The target is a copper-binding protein.

Target sequence: MKTYLKPLLAALALTATPTLPALAHHSYSMFDMNKMIELKATVTRFKWQNPHAFIEADVAIPNGTEHWAIEMTSPNNLIQSGWKRTSLKPGDKVTLYVHPLRSGARGGSYAGVRFADGSTLGEVK

Starting antibody Fv, numbered sequentially along each chain: VH: EVQLVESGGGLVQPGGSLRLSCAASGFTFSDYLMHWVRQAPGKGLEWVAVVNPDLGSTNYADSVKGRFTISADTSKNTAYLQMNSLRAEDTAVYYCSRGPGLFGGYFAYWGQGTLVTVSS VL: DIQMTQSPSSLSASVGDRVTITCRASQDIFSFLAWYQQKPGKAPKLLIYSADSLQSGVPSRFSGSRSGTDFTLTISSLQPEDFATYYCQQLDYLTSGSTFGQGTKVEIK

Predicted structure:
């Protein structure tokens, strides 16, 4: 049986409160930090901004592609981890390692990347 | 074949309660989010609620928070919408739809709808 | 919350015309937008998912595009069977909550 974050969302929804965006919280409660998935992806946008950078990418699936949005930390934290504004551009083919959203939406928290030249940043496996 | 069949609609007085069911077949139920969407007569589509049958997580439109409860029973491949404190503005056709799953998907599959009328 | 502003609310066009319907999101929703067609008395039918991906079985005259928070459904050559109401829908990245646009009724002259 999977270990799940019992929905803080479900409890809050019974109280008629808005969902987690109102918490302004980047806790890993929304992400399944016990899971890491590998995504073969083509970058469509590298959004370098505060408070979070994002990788948008088309991920290969059996019958085509599917758009994903991958949340990262702030640009300052990413620079300390070896990232630059120019580390990704549209069209780059990468392997992304992400902690998926518990909701099942097509997104996750960045953990690592393997670039086309084989170089890596973060956690890769 | 993917099939979704809503039931439980009917006439109910304001302040009353009603429980809708969405019986699902043709897919692994726990792999997909299940949604309710409603449409008042002559009006547009309004999203109501979502449940993840595997994790139990839920979310609701502001218009129904505190009054409606969505749930799923994976042993019966069925999603439910418990509607309490009903108001005239809740009058609508209620659809269930299969949302995103492990391999993508938007709302590609919808039931036929079940009519809820809230009237004195 | 995320608001979807859909325009126009209605339009009339002739068979063969190019028809364009737009939705604007109040904030960045990435490509998490779908387009639906609905005919009277029927459930909605998915046309486009992930902003620009054509659903299986949908005619290629339908297409979707994204520019920032502006999303467009295009019917390249309107057919008589395209008389319907069209809705955009965003799917919230974090919560899987959703919002529909108010709809666009397409009438064929």
């Amino acid at each position: 049986m999977k270990t799940y974050l019992k929905p803080l969302l479900a409890a809050l929804a019974l109280t008629a409160t808005p969902t987690l965006p109102a918490l302004a919280h980047h806790s890993y409660s929304m992400f399944d930090m016990n899971k890491m998935i590998e995504l073969k992806a083509t970058v469509t946008r590298f959004k370098w901004q505060n408070p979070h950078a994002f990788i948008e990418a088309d991920v290969a699936i059996p019958n085509g592609t599917e758009h994903w949005a991958i949340e990262m930390t702030s640009p300052n934290n990413l620079i300390q981890s070896g990232w630059k504004r120019t580390s990704l551009k549209p069209g780059d083919k990468v392997t992304l390692y992400v902690h998926p959203l518990r909701s099942g939406a097509r997104g996750g928290s960045y953990a690592g990347v393997r670039f086309a030249d084989g170089s890596t940043l973060g956690e890769v496996k | 074949e993917v099939q979704l069949v809503e039931s439980g609609g009917g006439l109910v007085q304001p302040g009353g309660s009603l429980r809708l069911s969405c019986a699902a077949s043709g897919f692994t139920f726990s792999d997909y989010l299940m949604h309710w969407v409603r449409q008042a007569p002559g009006k547009g589509l309004e999203w109501v609620a979502v449940v993840n049958p595997d994790l139990g997580s839920t979310n609701y439109a502001d218009s129904v928070k505190g009054r409606f409860t969505i749930s799923a029973d994976t042993s019966k491949n069925t999603a439910y919408l418990q509607m309490n404190s009903l108001r005239a503005e809740d009058t609508a056709v209620y659809y269930c739809s299969r949302g995103p799953g492990l391999f993508g998907g938007y709302f590609a599959y919808w039931g036929q709808g079940t009519l809820v009328t809230v009237s004195s | 919350d995320i608001q979807m502003t859909q325009s126009p609310s209605s339009l009339s066009a002739s068979v063969g015309d190019r028809v364009t319907i737009t939705c604007r999101a109040s904030q960045d929703i990435f490509s998490f937008l779908a387009w639906y067609q609905q005919k009277p008395g029927k459930a909605p039918k998915l046309l486009i998912y992930s902003a620009d991906s054509l659903q299986s079985g949908v005619p290629s005259r339908f297409s979707g595009s994204r520019s920032g928070t502006d999303f467009t459904l295009t019917i390249s050559s309107l057919q008589p069977e395209d008389f319907a109401t069209y809705y955009c829908q965003q799917l919230d990245y974090l919560t899987s909550g959703s919002t529909f646009g108010q709809g666009t009724k397409v009438e064929i002259k």

All structures, and all gains, losses and neutral effects, are computed rather than measured.

Design 1 introduces heavy-chain Leu33Phe into the starting antibody, the initial reference, and predicted affinity falls sharply. Leucine at this CDR-H1 position only grazes target Ser103. The larger ring may not fit these surroundings, but the variant has no reliable pose to confirm this.

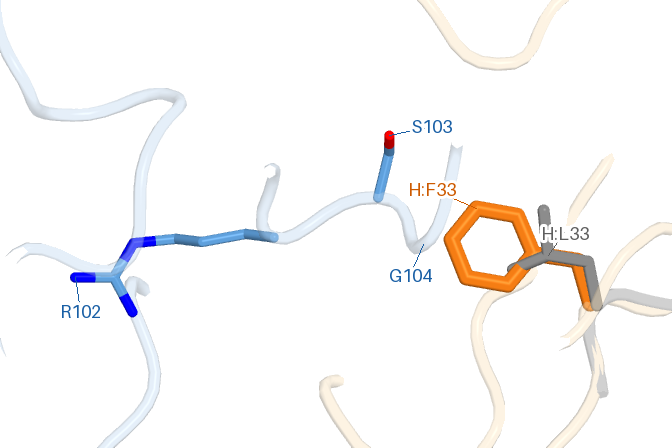
Heavy-chain Leu33Phe overlaid on the reference pose, with the old side chain gray, the new one orange and target Arg102, Ser103 and Gly104 blue. Each close-up shows one of several predicted models, with close polar atoms joined by dashes; the description keeps to bonds found in a majority of the models.

Design 2, light-chain Ser96Gly, is predicted to bind more weakly. The CDR-L3 serine lightly touches target Ser103 and Ala105, and the variant cannot be placed with confidence. Glycine may make the loop too flexible.

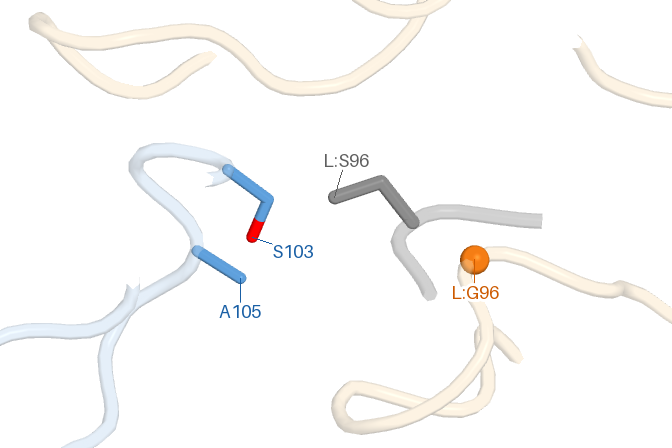
Light-chain Ser96Gly beside target Ser103 and Ala105.

In design 3, heavy-chain Asp54Phe has a strongly negative predicted effect. The CDR-H2 aspartate has no persistent target partner and the new pose is uncertain, so contacts do not explain the loss.

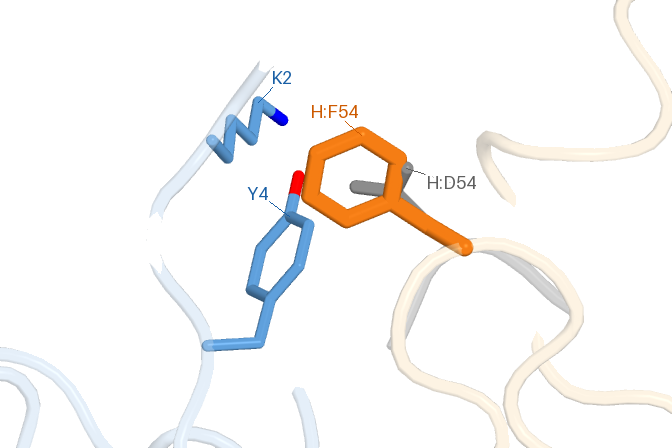
Heavy-chain Asp54Phe on the reference pose, with target Lys2 and Tyr4.

Design 4 combines heavy-chain Asp54Val with light-chain Phe30Lys and Phe32Leu, and is predicted to destabilize the complex greatly. In the reference CDR-L1, Phe30 lies against target Phe54, Glu56 and Ala69, and Phe32 against target His67, Ala69 and Arg106. No dependable pose remains. Losing both rings is a plausible cause, although the three substitutions cannot be separated.

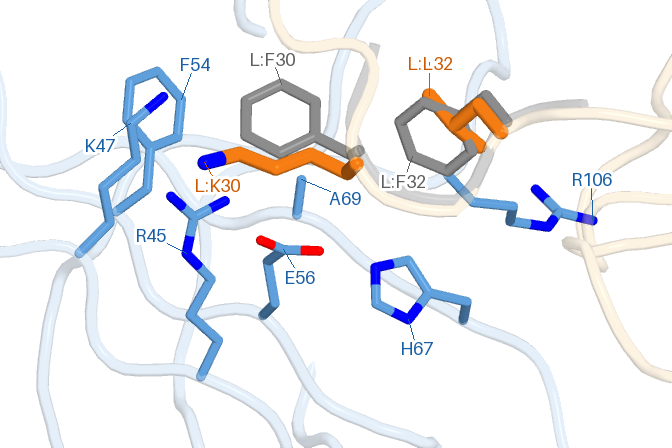
Light-chain Phe30Lys and Phe32Leu on the reference pose, with target Phe54, Glu56, His67, Ala69 and Arg106.

Design 5 carries light-chain Ser31Arg, and predicted affinity falls steeply. The small CDR-L1 serine rests against target His67. Arginine may be too long for that space, though its placement is unresolved.

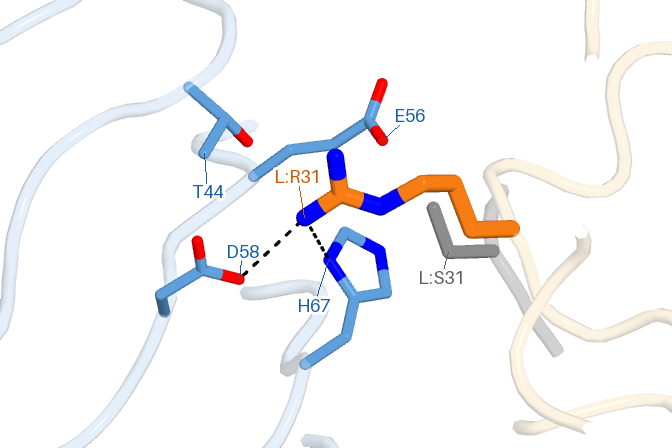
Light-chain Ser31Arg with target Glu56, Asp58 and His67.

Light-chain Phe32Arg, design 6, is predicted to impair binding severely. A flexible cation replaces the ring that meets target His67, Ala69 and Arg106, and the pose becomes uncertain. Lost packing and repulsion from target Arg106 could both contribute.

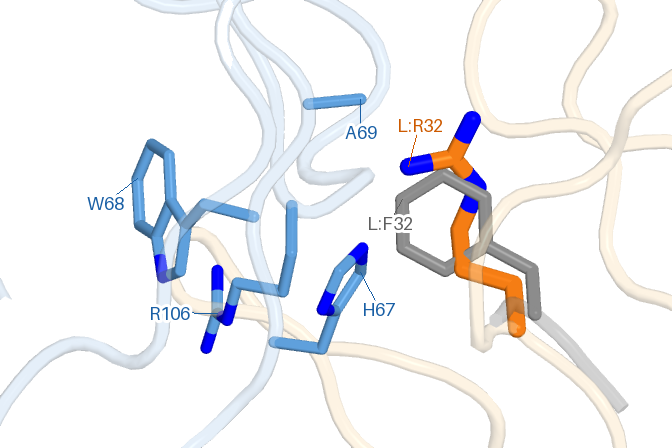
Light-chain Phe32Arg on the reference pose, with target His67, Trp68, Ala69 and Arg106.

For design 7, heavy-chain Gly56Ser, the predicted effect is neutral. Neither residue at this CDR-H2 position holds a steady target contact. The pose shifts and light-chain Leu94 reaches target His26 without evident benefit, so the reference is unchanged.

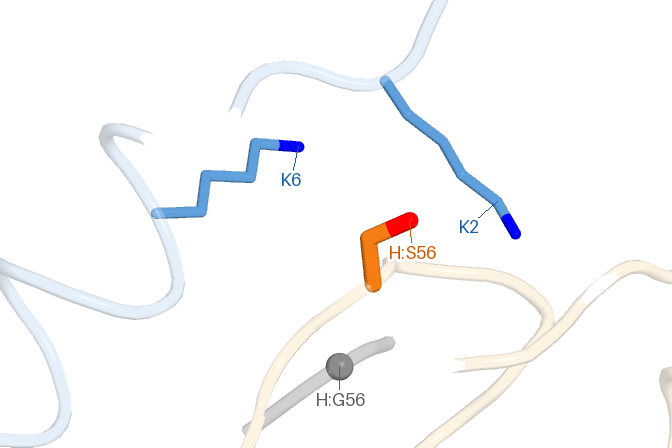
Heavy-chain Gly56Ser with target Lys2 and Lys6.

Design 8, light-chain Tyr93Asn, is predicted to bind far more weakly. The CDR-L3 tyrosine sits against target Phe54, Ala69, Leu101 and Gly107, and hydrogen-bonds to the target backbone at Ala69 and Gly108. Asparagine yields no reliable pose and is probably too small and polar to cover this largely hydrophobic patch.

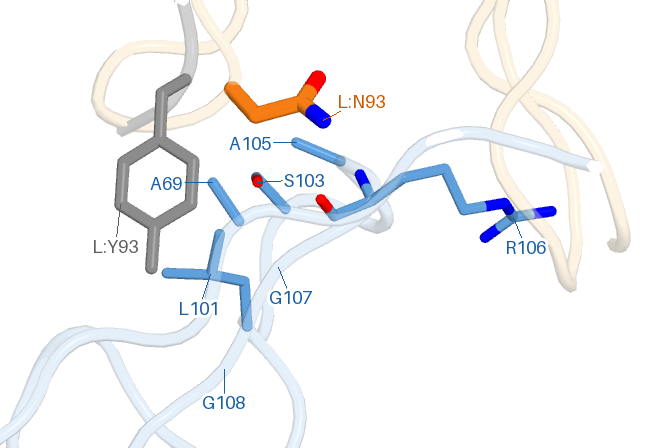
Light-chain Tyr93Asn on the reference pose, with target Ala69, Leu101, Gly107 and Gly108.

With light-chain Phe30Ala in design 9, the predicted effect is strongly negative. A methyl group replaces the side chain spanning target Phe54, Glu56 and Ala69, leaving the complex poorly defined. This single substitution suggests that the ring's packing matters in its own right.

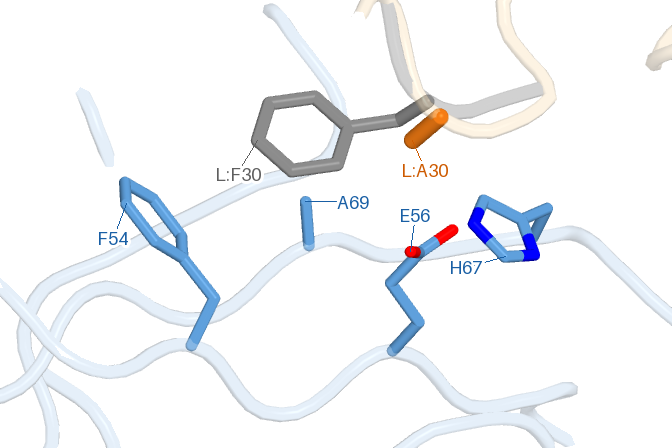
Light-chain Phe30Ala on the reference pose, with target Phe54, Glu56 and Ala69.

Design 10 combines heavy-chain Leu33Phe, Ser57Tyr and Tyr106Glu. Predicted affinity rises, making it the reference. In a shifted pose, Phe33 covers target Ser103, Gly104 and Ala105, while Tyr57 in CDR-H2 makes a contact with target Ser103 that serine lacked. Position 106 in CDR-H3 has no steady partner before or after. Heavy-chain Asn52 gains a hydrogen bond to the backbone of target Ser103, while heavy-chain Leu55 leaves target Arg102 and light-chain Tyr93 leaves target Phe54. Since Leu33Phe alone is strongly unfavorable, its effect appears to depend on the accompanying substitutions, and none can be credited individually.

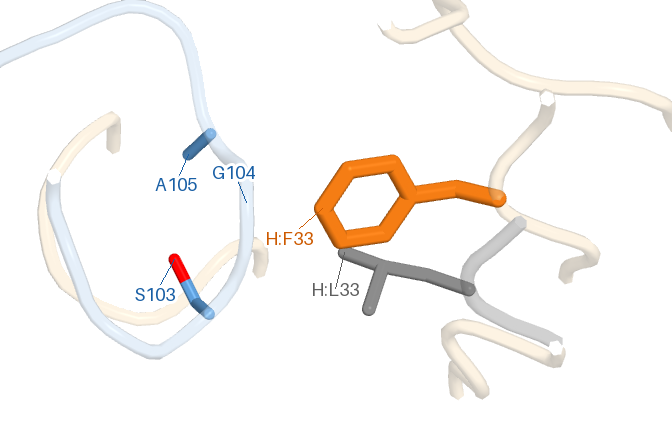
Heavy-chain Leu33Phe with target Ser103, Gly104 and Ala105.

Design 11 adds heavy-chain Leu102Asp, which is predicted to improve binding and is carried forward. The CDR-H3 leucine skims target Glu66, and aspartate only brushes target Ile61 and Glu66. These marginal contacts do not explain the gain, though a polar residue may suit a position so lightly engaged.

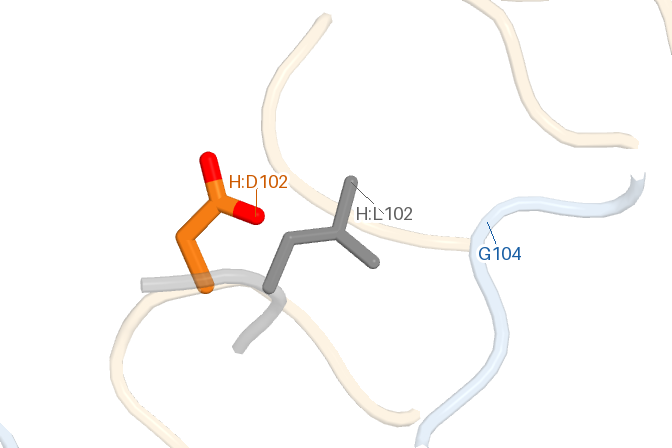
Heavy-chain Leu102Asp with target Gly104.

Heavy-chain Phe103Tyr, design 12, leaves predicted affinity about level and is not kept. Either ring at this CDR-H3 position rests on target Pro62, so the hydroxyl appears to add little. The backbone hydrogen bond from heavy-chain Gly104 to target Glu66 is lost.

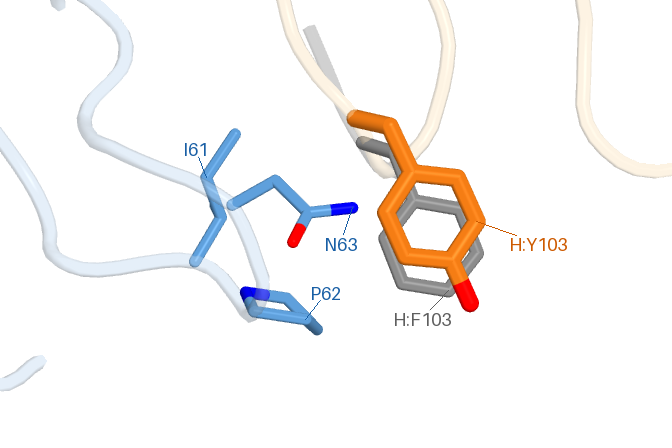
Heavy-chain Phe103Tyr with target Ile61, Pro62 and Asn63.

Design 13, light-chain Asp28Phe, is predicted to destabilize the complex severely. The CDR-L1 aspartate forms salt bridges with target Arg45 and Lys47. Phenylalanine cannot, and instead meets target Ala105 in a different pose, suggesting that the charge pairs help orient the antibody.

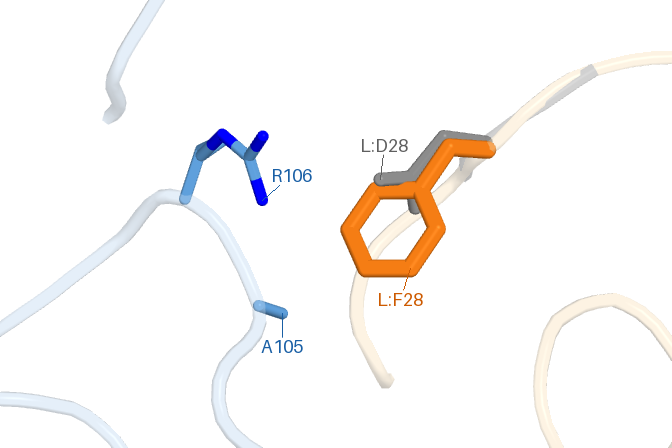
Light-chain Asp28Phe with target Ala105 and Arg106, the reference antibody overlaid on the new pose.

Design 14 brings together heavy-chain Phe33Tyr and Asp102Ser with light-chain Leu94Trp, and predicted affinity falls sharply. As the pose shifts, heavy-chain residue 33 moves from target Gly104 and Ala105 to target Arg102 and Ser103. Heavy-chain Ser102 trades the aspartate's light contacts for a hydrogen bond to target Lys35, and Trp94 in CDR-L3 retains leucine's contact with target Met30. Heavy-chain Asn52 and Tyr57 both lose target Ser103, which may outweigh new packing elsewhere. No single substitution can be blamed.

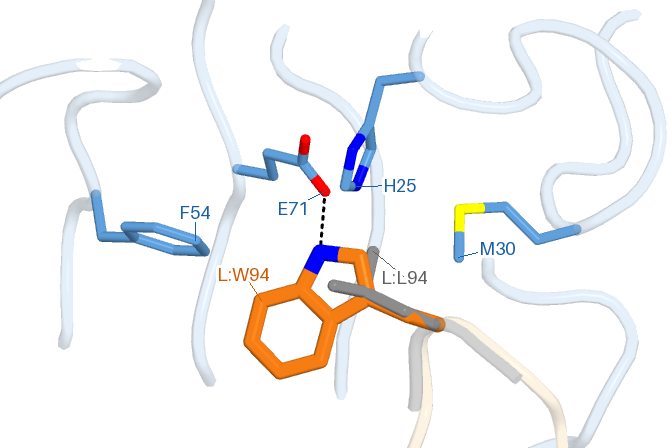
Light-chain Leu94Trp with target His25, Met30, Phe54 and Glu71, the reference antibody overlaid on the new pose.

Design 15, light-chain Ser53Arg, is predicted to bind more tightly and becomes the reference. The CDR-L2 serine has no stable target contact, whereas arginine forms a salt bridge with target Asp58 and a hydrogen bond to the backbone of target Thr65. Its length and charge probably recruit partners beyond serine's reach.

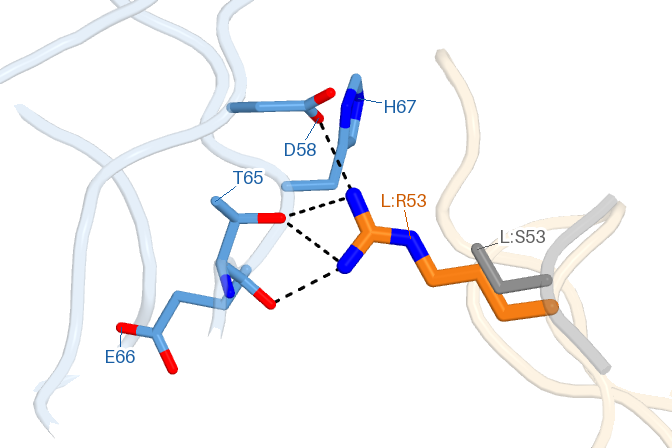
Light-chain Ser53Arg with target Asp58 and Thr65.

In design 16, light-chain Tyr93Phe has an essentially neutral predicted effect and is not retained. Both rings contact target Ala69, Leu101 and Gly107, and phenylalanine adds target Phe54. A backbone hydrogen bond forms from heavy-chain Gly101 to target Arg106, while that from heavy-chain Gly104 to target Glu66 disappears. The tyrosine already lacks its original hydrogen bonds in this reference, so the ring seems to matter more than the hydroxyl.

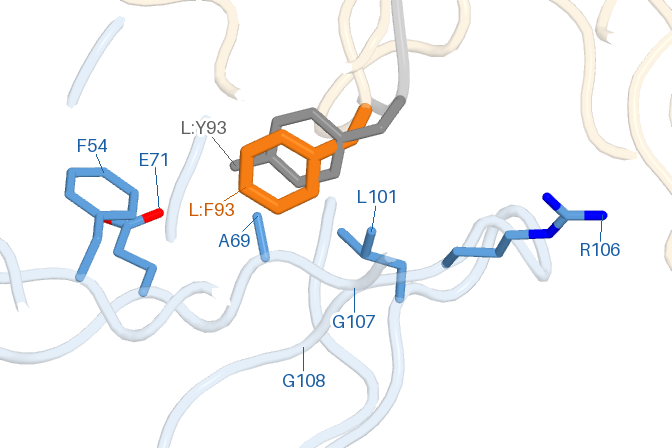
Light-chain Tyr93Phe with target Phe54, Ala69, Leu101 and Gly107.

Design 17, light-chain Leu94Val, is predicted to impair binding. Valine keeps the contact with target Met30 and adds a backbone hydrogen bond to target Ser103, so the contacts do not account for the decline. Leucine's shape may simply fit better.

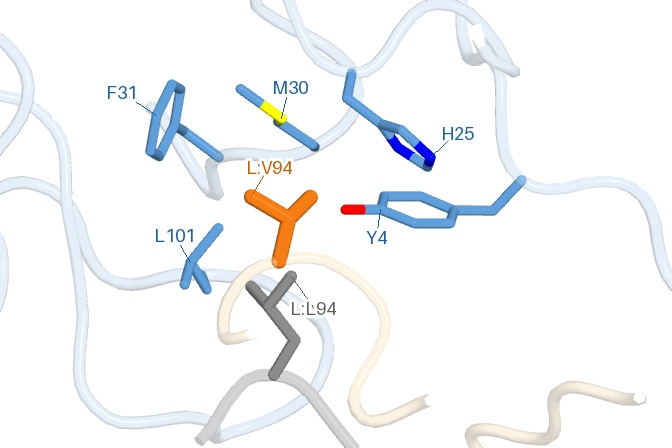
Light-chain Leu94Val with target Met30, Phe31 and Leu101.

The best overall is design 15, which is predicted to bind far more tightly than the starting antibody. It carries heavy-chain Leu33Phe, Ser57Tyr, Leu102Asp and Tyr106Glu, together with light-chain Ser53Arg. Its interface is modelled with confidence and includes a salt bridge between heavy-chain Glu106 and target Arg106 that is absent in design 10.

Final sequence: VH: EVQLVESGGGLVQPGGSLRLSCAASGFTFSDYFMHWVRQAPGKGLEWVAVVNPDLGYTNYADSVKGRFTISADTSKNTAYLQMNSLRAEDTAVYYCSRGPGDFGGEFAYWGQGTLVTVSS VL: DIQMTQSPSSLSASVGDRVTITCRASQDIFSFLAWYQQKPGKAPKLLIYSADRLQSGVPSRFSGSRSGTDFTLTISSLQPEDFATYYCQQLDYLTSGSTFGQGTKVEIK

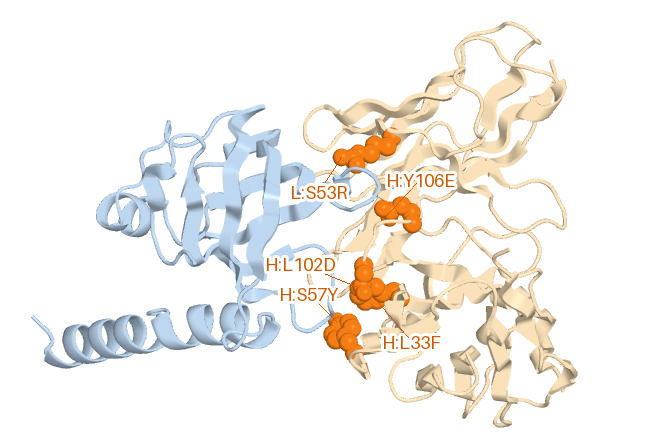
The final complex, with the target pale blue, the antibody pale orange and side chains that differ from the start as orange spheres.

Against this target, the predictions favor aromatic rings at light-chain positions 30, 32 and 93, covering the surface around target Phe54, His67, Ala69 and Leu101. Tyrosine or phenylalanine serves at 93. Complementary charges surround these rings: light-chain Asp28 pairs with target Arg45 and Lys47, light-chain Arg53 with target Asp58, light-chain framework Arg66 with target Glu56, and heavy-chain Glu106 with target Arg106. Heavy-chain Phe33 and Tyr57, favored as a set with Glu106, join heavy-chain Asn52 in holding the target loop from Ser103 to Ala105. Aspartate is preferred to leucine at heavy-chain 102, and either tested ring suits heavy-chain 103.

The predictions disfavor removing the light-chain rings or the charge at light-chain 28, placing arginine at light-chain 31, shortening light-chain Leu94 to valine and replacing light-chain Ser96 with glycine. They also weigh against phenylalanine at heavy-chain 54, or at heavy-chain 33 without its accompanying substitutions.